User: The target is a DUF7281 domain-containing protein.

Target sequence: MRLSKSLAVKLLQLAKGEKIPASKLNYPLIAELLAEGIIADSRSGRLKSVFHISHKESLAAFLFNRFSIANLEIYIDTLNHENLSRALMVQSAADSKIKKIRTFKGFLINCYEPITATLNQQQIIIHPPQGTFQFIHDFEHFIPQPDVTIVSVENAENFSLISKQQYLFRGIKTLFVSRYPQNQSKDLVKWLSYIQNPHLHFGDYDFAGINIYLQEYKRHLGIRTRFFIPPNLEDFIARLGNRKIYDNQKANFSSETIEEPEILQIISLLHKYKKGLEQEALIRL

Starting binder: HHSPEVMRELRRLERSLERSLGAAQVIDERFEEEGASDKDIEYIDQIINDTDDSLDKVDALIAQ

Computed backbone of the complex, before any changes:
Amino acid sequence: MRLSKSLAVKLLQLAKGEKIPASKLNYPLIAELLAEGIIADSRSGRLKSVFHISHKESLAAFLFNRFSIANLEIYIDTLNHENLSRALMVQSAADSKIKKIRTFKGFLINCYEPITATLNQQQIIIHPPQGTFQFIHDFEHFIPQPDVTIVSVENAENFSLISKQQYLFRGIKTLFVSRYPQNQSKDLVKWLSYIQNPHLHFGDYDFAGINIYLQEYKRHLGIRTRFFIPPNLEDFIARLGNRKIYDNQKANFSSETIEEPEILQIISLLHKYKKGLEQEALIRL
Amino acid sequence: HHSPEVMRELRRLERSLERSLGAAQVIDERFEEEGASDKDIEYIDQIINDTDDSLDKVDALIAQ
């Protein structure tokens, strides 16, 4: 289950200490938060009821445990960015059409070396020219050869500049995929569920990045997926990490239910250096 | 400072907007639960935001 954007915005307001009239919080989830004592109802005389936060830490734990959200502001910003990308894409295509939003099924791909695959029951070779990437519309009929590892690249800048990151993936025959510009997240995960290839998630090395991996990939793919750990990750976190990212996210994160050794390794490094590492930092100019 | 008749209609409008907002918020959560299309989710989010903003304006008029 995914937390809606409009509810996420209201929960952020409550977390900041705002009081919200009960008439503006009719989401079914609110009843659960009231029952658990995370938020409280108050009323004075014949005034309308208002809801307010009772236990900030309990809300943070609830959001993480139920939705894998470590930072509510970042979650909302991510949803805003996805919506904006779709609107911009529709506007740029709209010369012949009136005020219509369109969604393209499929996802973007790229690779370093030629990849053999089957598409619509025909063998194809995937090798986009430098400075390009390819869009696979018919993903339901797209099967890469079994020796290919699928790498999902969370940040659009990292995907677009993947040629500047080849040093990270030596010894692996990789097909890079991106859920940008928009609406590709459901198509991408559906496709990953159809194929048998191993999957690596390449995202930010911070608590929010771990939660995206757990929420969007791990719960659907199980043992077929891992979080990508580049060579020298510790050194990258120590030299290129950002303390502000760690400080902003730490209070809302719990590792108590996490058993995956690679994820525990990342968490240990984040706590050791008190830094989060954005994947953009790995791009070699 | 609105007449009693105007105040009565403002309160009626307020209640109508509250009912509309409530229905939209329930639909929004159900859409996420049922895996509705991104288009449908975007429409219901827009309806919620617009209704919430309208309700704020009506409440401001009532408070004068």

None of these binders has been made or tested, so all structures and binding effects are predictions.

Claim: the Q25Y candidate and the starting baseline bind about equally. True or false?

Reply: False; it is predicted to bind far worse. Binder Gln25, in helix 1, hydrogen-bonds to the backbone of target Lys24 and Asn26 and to the Asn26 side chain, while resting against Tyr27. With tyrosine, no reliable binding arrangement emerges, probably because the bulky ring cannot reproduce the amide's bonds.

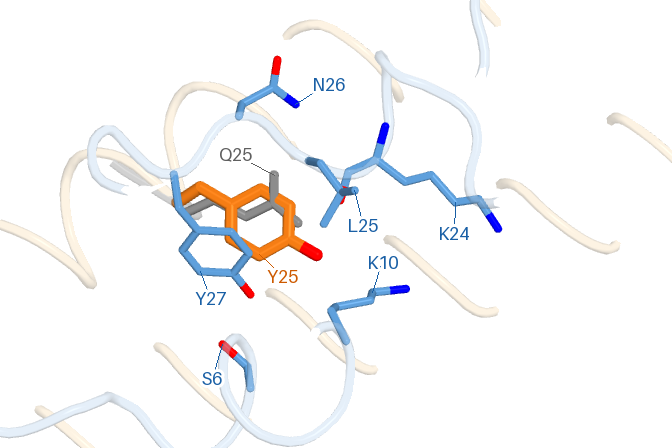
Q25Y on the baseline pose near target Lys24, Asn26 and Tyr27, with the old side chain gray, the new one orange and target residues blue. These views use one predicted model apiece and draw its polar contacts as dashes; a bond that most other predictions lack is treated as absent in the text.

User: Is E42I better, worse or the same as the baseline?

Reply: Far worse in the prediction, with no dependable placement of the binder. Its Glu42, in helix 2, has no steady target contact, so the contacts do not explain the loss.

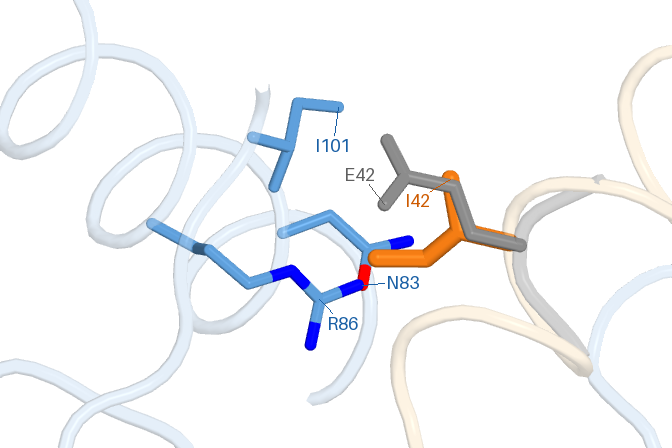
E42I on the baseline pose, with target Asn83, Arg86 and Ile101.

User: Does A36K cost us any binding?

Reply: No cost; predicted binding holds about level. Binder position 36 lies in a loop, where neither alanine nor lysine steadily engages the target. The baseline keeps alanine.

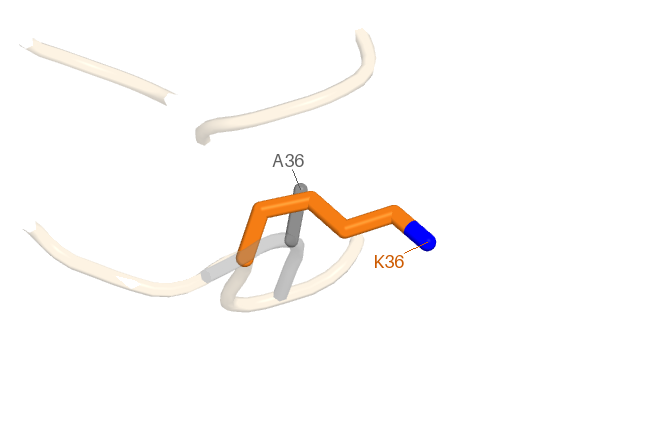
A36K, with no target residue close enough to draw.

User: Tighter or looser binding after D52A/L55F?

Reply: Much looser, as modelled. In helix 2, binder Asp52 forms salt bridges with target Lys10 and Lys24, and binder Leu55 leans on that same Lys24. The candidate has no convincing bound structure. Removing the charge that pairs with two lysines is a plausible cause, but the larger phenylalanine could also contribute.

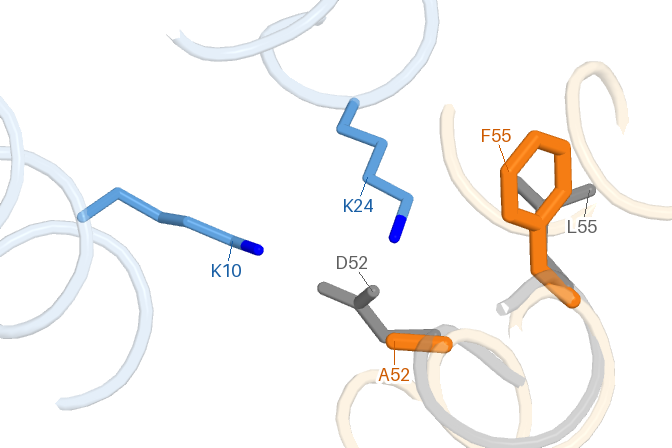
D52A/L55F on the baseline pose, with target Lys10 and Lys24.

User: Claim: E29M and the baseline bind about equally. True or false?

Reply: False; computed binding is far worse. Binder Glu29, in helix 1, lies against target Pro28 and Leu29 and hydrogen-bonds to the latter's backbone. Methionine has similar reach but is a poor hydrogen-bond acceptor, which may be why this candidate cannot be placed reliably.

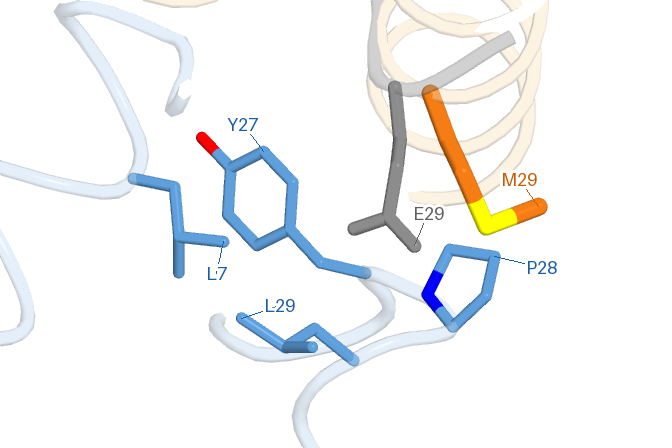
E29M on the baseline pose, with target Tyr27, Pro28 and Leu29.

User: Is D45E better, worse or the same?

Reply: Better, by prediction. Binder Asp45, in helix 2, only grazes target Lys5 and Ser6. Glutamate hydrogen-bonds to the backbone of both and to the Ser6 side chain, which it also nestles against. The extra methylene seems to bring the carboxylate within reach. D45E joins the baseline.

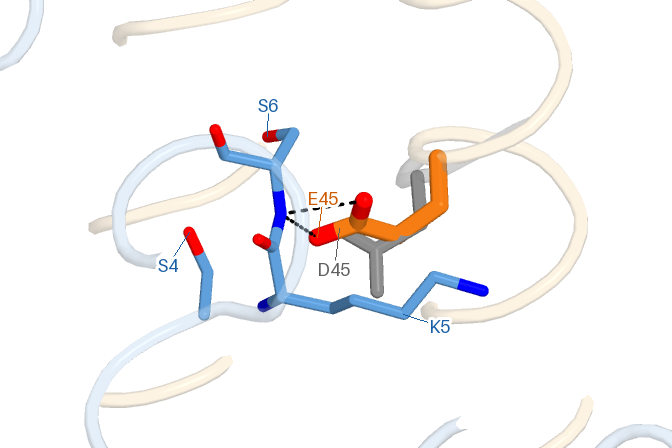
D45E beside target Ser4, Lys5 and Ser6.

User: Does E32W cost us anything?

Reply: No, it gains predicted binding. Binder Glu32, in helix 1, touches target Arg2 and Ser4 and forms a salt bridge with the arginine. Tryptophan spreads across target Arg2, Leu3, Ser4, Lys5 and Leu79. That broad coverage apparently outweighs losing both the salt bridge and binder Glu45's bond to the target Ser6 side chain. E32W is carried forward.

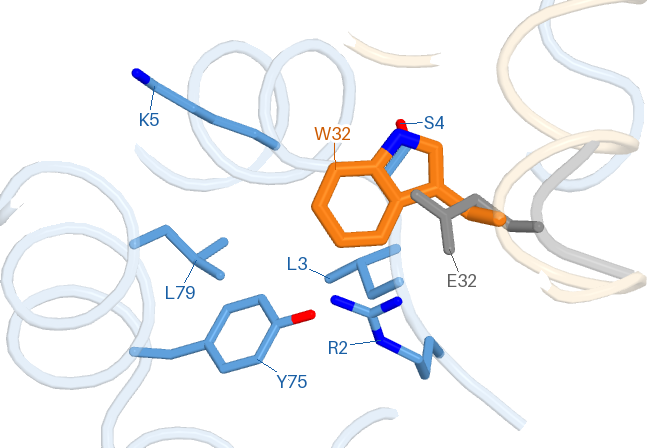
E32W with target Arg2 through Lys5, Tyr75 and Leu79.

User: Tighter or looser after I48K?

Reply: Much looser, the prediction says. Binder Ile48, in helix 2, just brushes target Ser6 and Tyr27, yet lysine leaves the whole binding arrangement uncertain. Such light contacts explain little, though a long, positive side chain may be unwelcome near this lysine-rich surface.

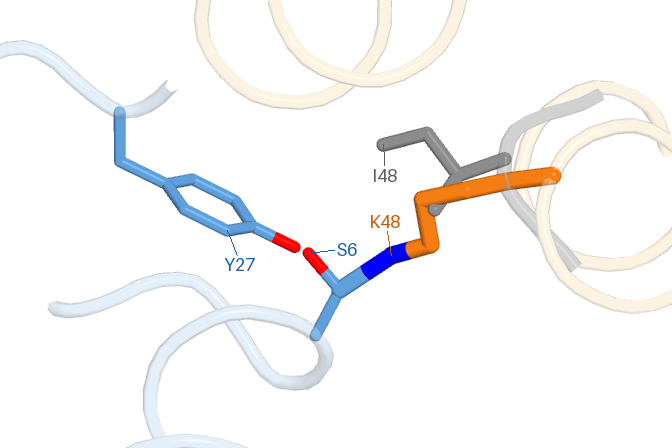
I48K near target Ser6 and Tyr27.

User: Claim: L55Q and the baseline bind about equally. True or false?

Reply: False; the candidate is expected to bind far worse. Glutamine still lies against target Lys24, as binder Leu55 does, but binder Glu18 loses its salt bridge to target Lys48. Leucine may better suit the hydrocarbon stretch of target Lys24, or help keep the binder's helices aligned.

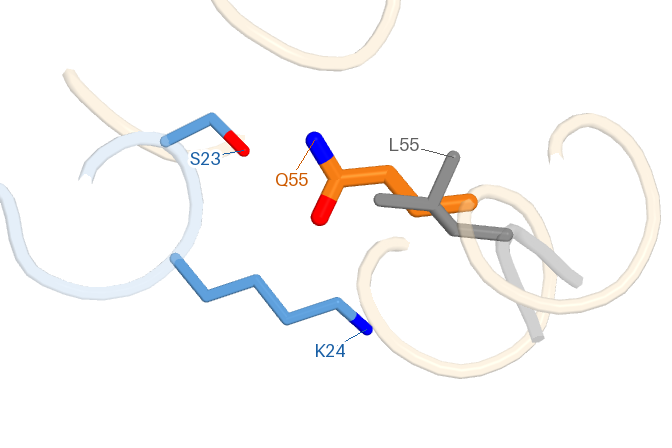
L55Q beside target Ser23 and Lys24.

User: Is E29Q/D56S better, worse or the same?

Reply: About the same, as computed. Binder Gln29 preserves the contacts with target Pro28 and Leu29, including the backbone hydrogen bond, suggesting that charge is dispensable here. In helix 2, binder Ser56 hydrogen-bonds to target Lys24 in place of aspartate's salt bridge. Binder Glu45 also stops resting on target Ser6. Neither replacement is kept.

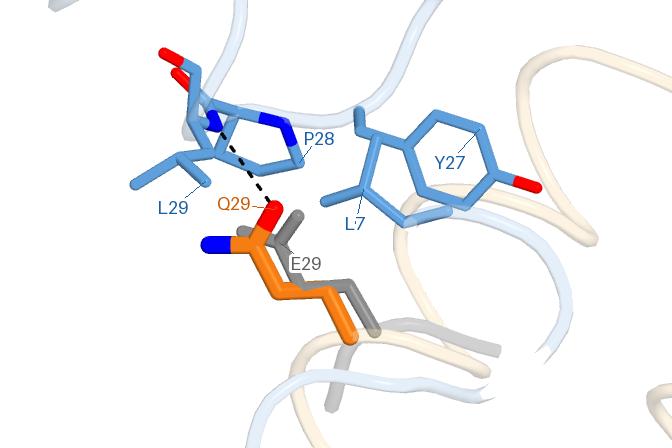
E29Q with target Tyr27, Pro28 and Leu29.

User: Does D38T/I48V cost us any binding?

Reply: No, modelled binding improves. Both replacements are in the binder's helix 2. Position 38 has no steady target contact before or after, and Val48 skims target Ser6 and Tyr27 just as isoleucine does. Elsewhere, binder Glu29 gains contact with target Tyr27. The benefit may be indirect and cannot be assigned to either replacement. Both enter the baseline.

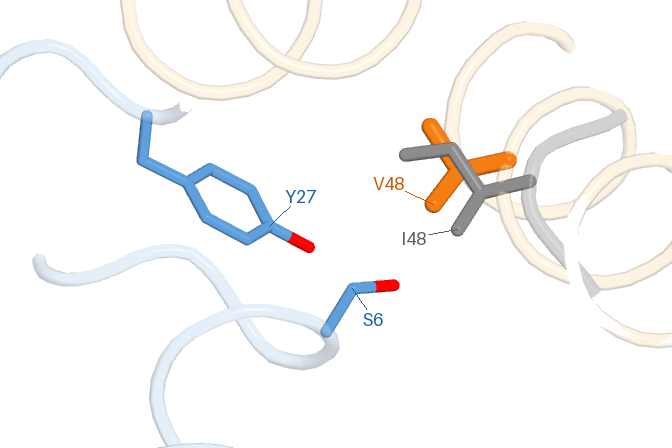
I48V near target Ser6 and Tyr27.

User: Tighter or looser after Q25N?

Reply: Much looser, by prediction. Binder Asn25 touches and hydrogen-bonds to target Tyr27, but gives up glutamine's bonds to target Lys24 and Asn26. The same amide on a chain one carbon shorter apparently cannot reach those partners.

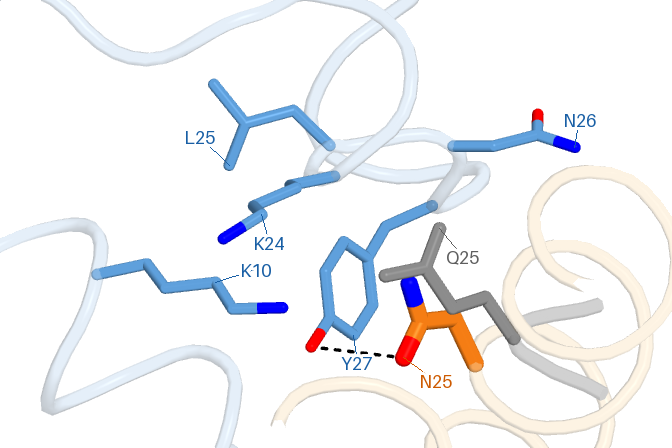
Q25N with target Lys24, Asn26 and Tyr27.

User: Claim: W32Y/L55D and the baseline bind about equally. True or false?

Reply: False; predicted binding is worse. Binder Tyr32 still covers target Arg2, Leu3 and Ser4 and adds a hydrogen bond to the Lys5 backbone, but lacks tryptophan's packing against Lys5 and Leu79. Binder Asp55 trades leucine's packing for a salt bridge with target Lys24. Binder Asp52 stops lying against that lysine and bonds to it through its own backbone, while binder Glu45 gains a bond to the target Lys5 backbone. The added polar contacts seem not to repay the lost packing, though the two replacements' effects cannot be separated.

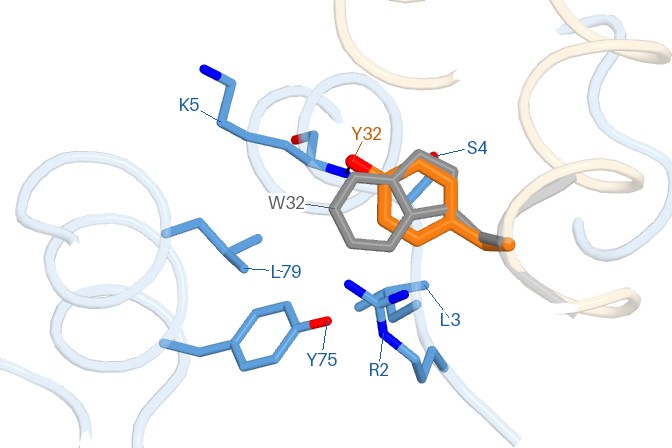
W32Y with target Arg2 through Lys5, Tyr75 and Leu79.

User: Is E29D better, worse or the same?

Reply: Far worse, as modelled. Binder Asp29 still touches target Pro28 but loses Tyr27 and Leu29, including the backbone hydrogen bond. Binder Val26 also parts from target Pro28, although binder Gln25 gains a bond to target Tyr27. With the charge unchanged, insufficient length is the likely problem.

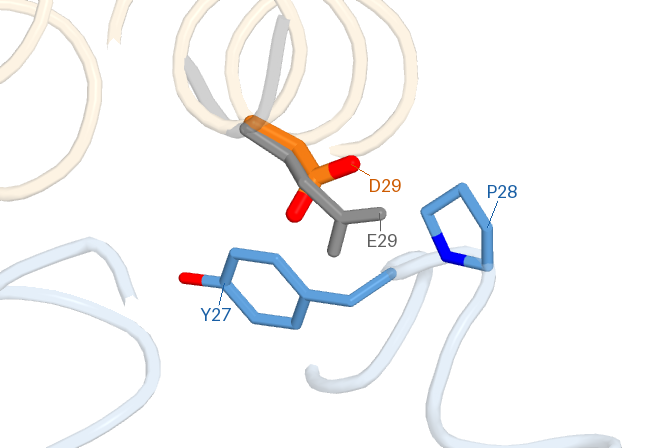
E29D with target Tyr27 and Pro28, the baseline binder laid onto the candidate's pose.

User: Does E45H cost us anything?

Reply: Yes, a great deal of predicted binding is lost. Binder His45 sits against target Lys5 and Ser6 without glutamate's hydrogen bond to the Ser6 backbone, and binder Glu29 loses its packing against target Leu29. A carboxylate probably suits this stretch of backbone better than an imidazole ring.

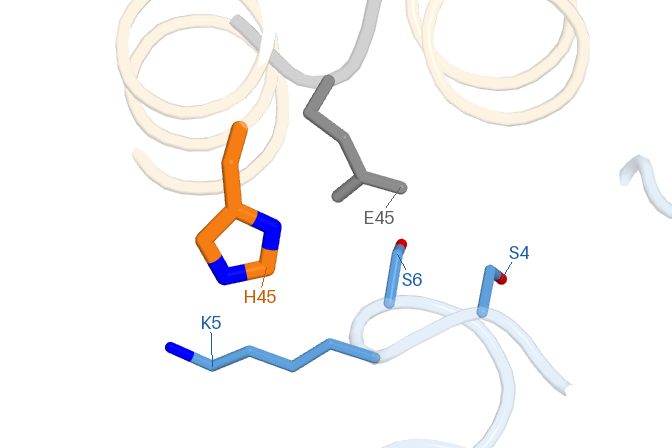
E45H beside target Ser4, Lys5 and Ser6.

User: Which candidate is best overall?

Reply: The one carrying E32W/D38T/D45E/I48V. It is predicted to bind far better than the starting binder, and its interface is modelled with confidence.

Its sequence: HHSPEVMRELRRLERSLERSLGAAQVIDERFWEEGASTKDIEYIEQIVNDTDDSLDKVDALIAQ

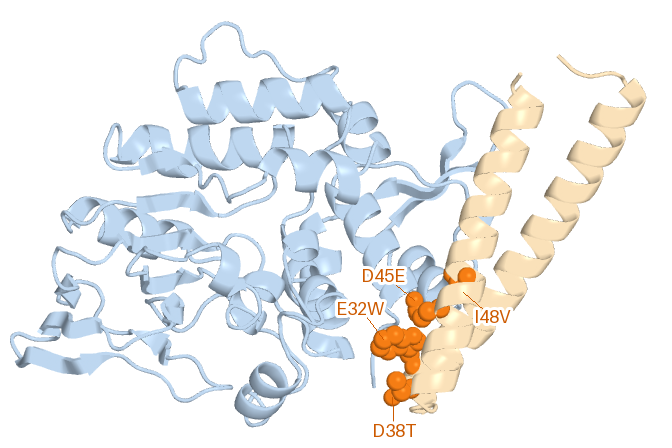
The whole final complex, with the target pale blue, the binder pale orange and the E32W/D38T/D45E/I48V side chains as orange spheres.

User: What does this target want from a binder?

Reply: The predictions favor polar side chains long enough to reach its backbone: binder Gln25 for target Lys24 and Asn26, binder Glu29 for target Leu29, and binder Glu45 for target Ser6. Glutamine also appears acceptable at binder position 29, though it is seen only alongside D56S.

They also favor a broad aromatic, binder Trp32, over target Arg2 through Lys5 and Leu79. Target Lys24 is met by hydrophobic Leu55 and acidic Asp52 and Asp56 from the binder, with Asp52 also pairing with target Lys10 and position 56 seemingly tolerating serine.

On the binder, the predictions argue against shorter side chains at 25, 29 and 45, tyrosine at 25, methionine at 29, histidine at 45 and polar replacements at 55. They support keeping isoleucine or valine at 48 in preference to lysine, and leaving Glu42 in place, since even a residue with little or no target contact can matter greatly.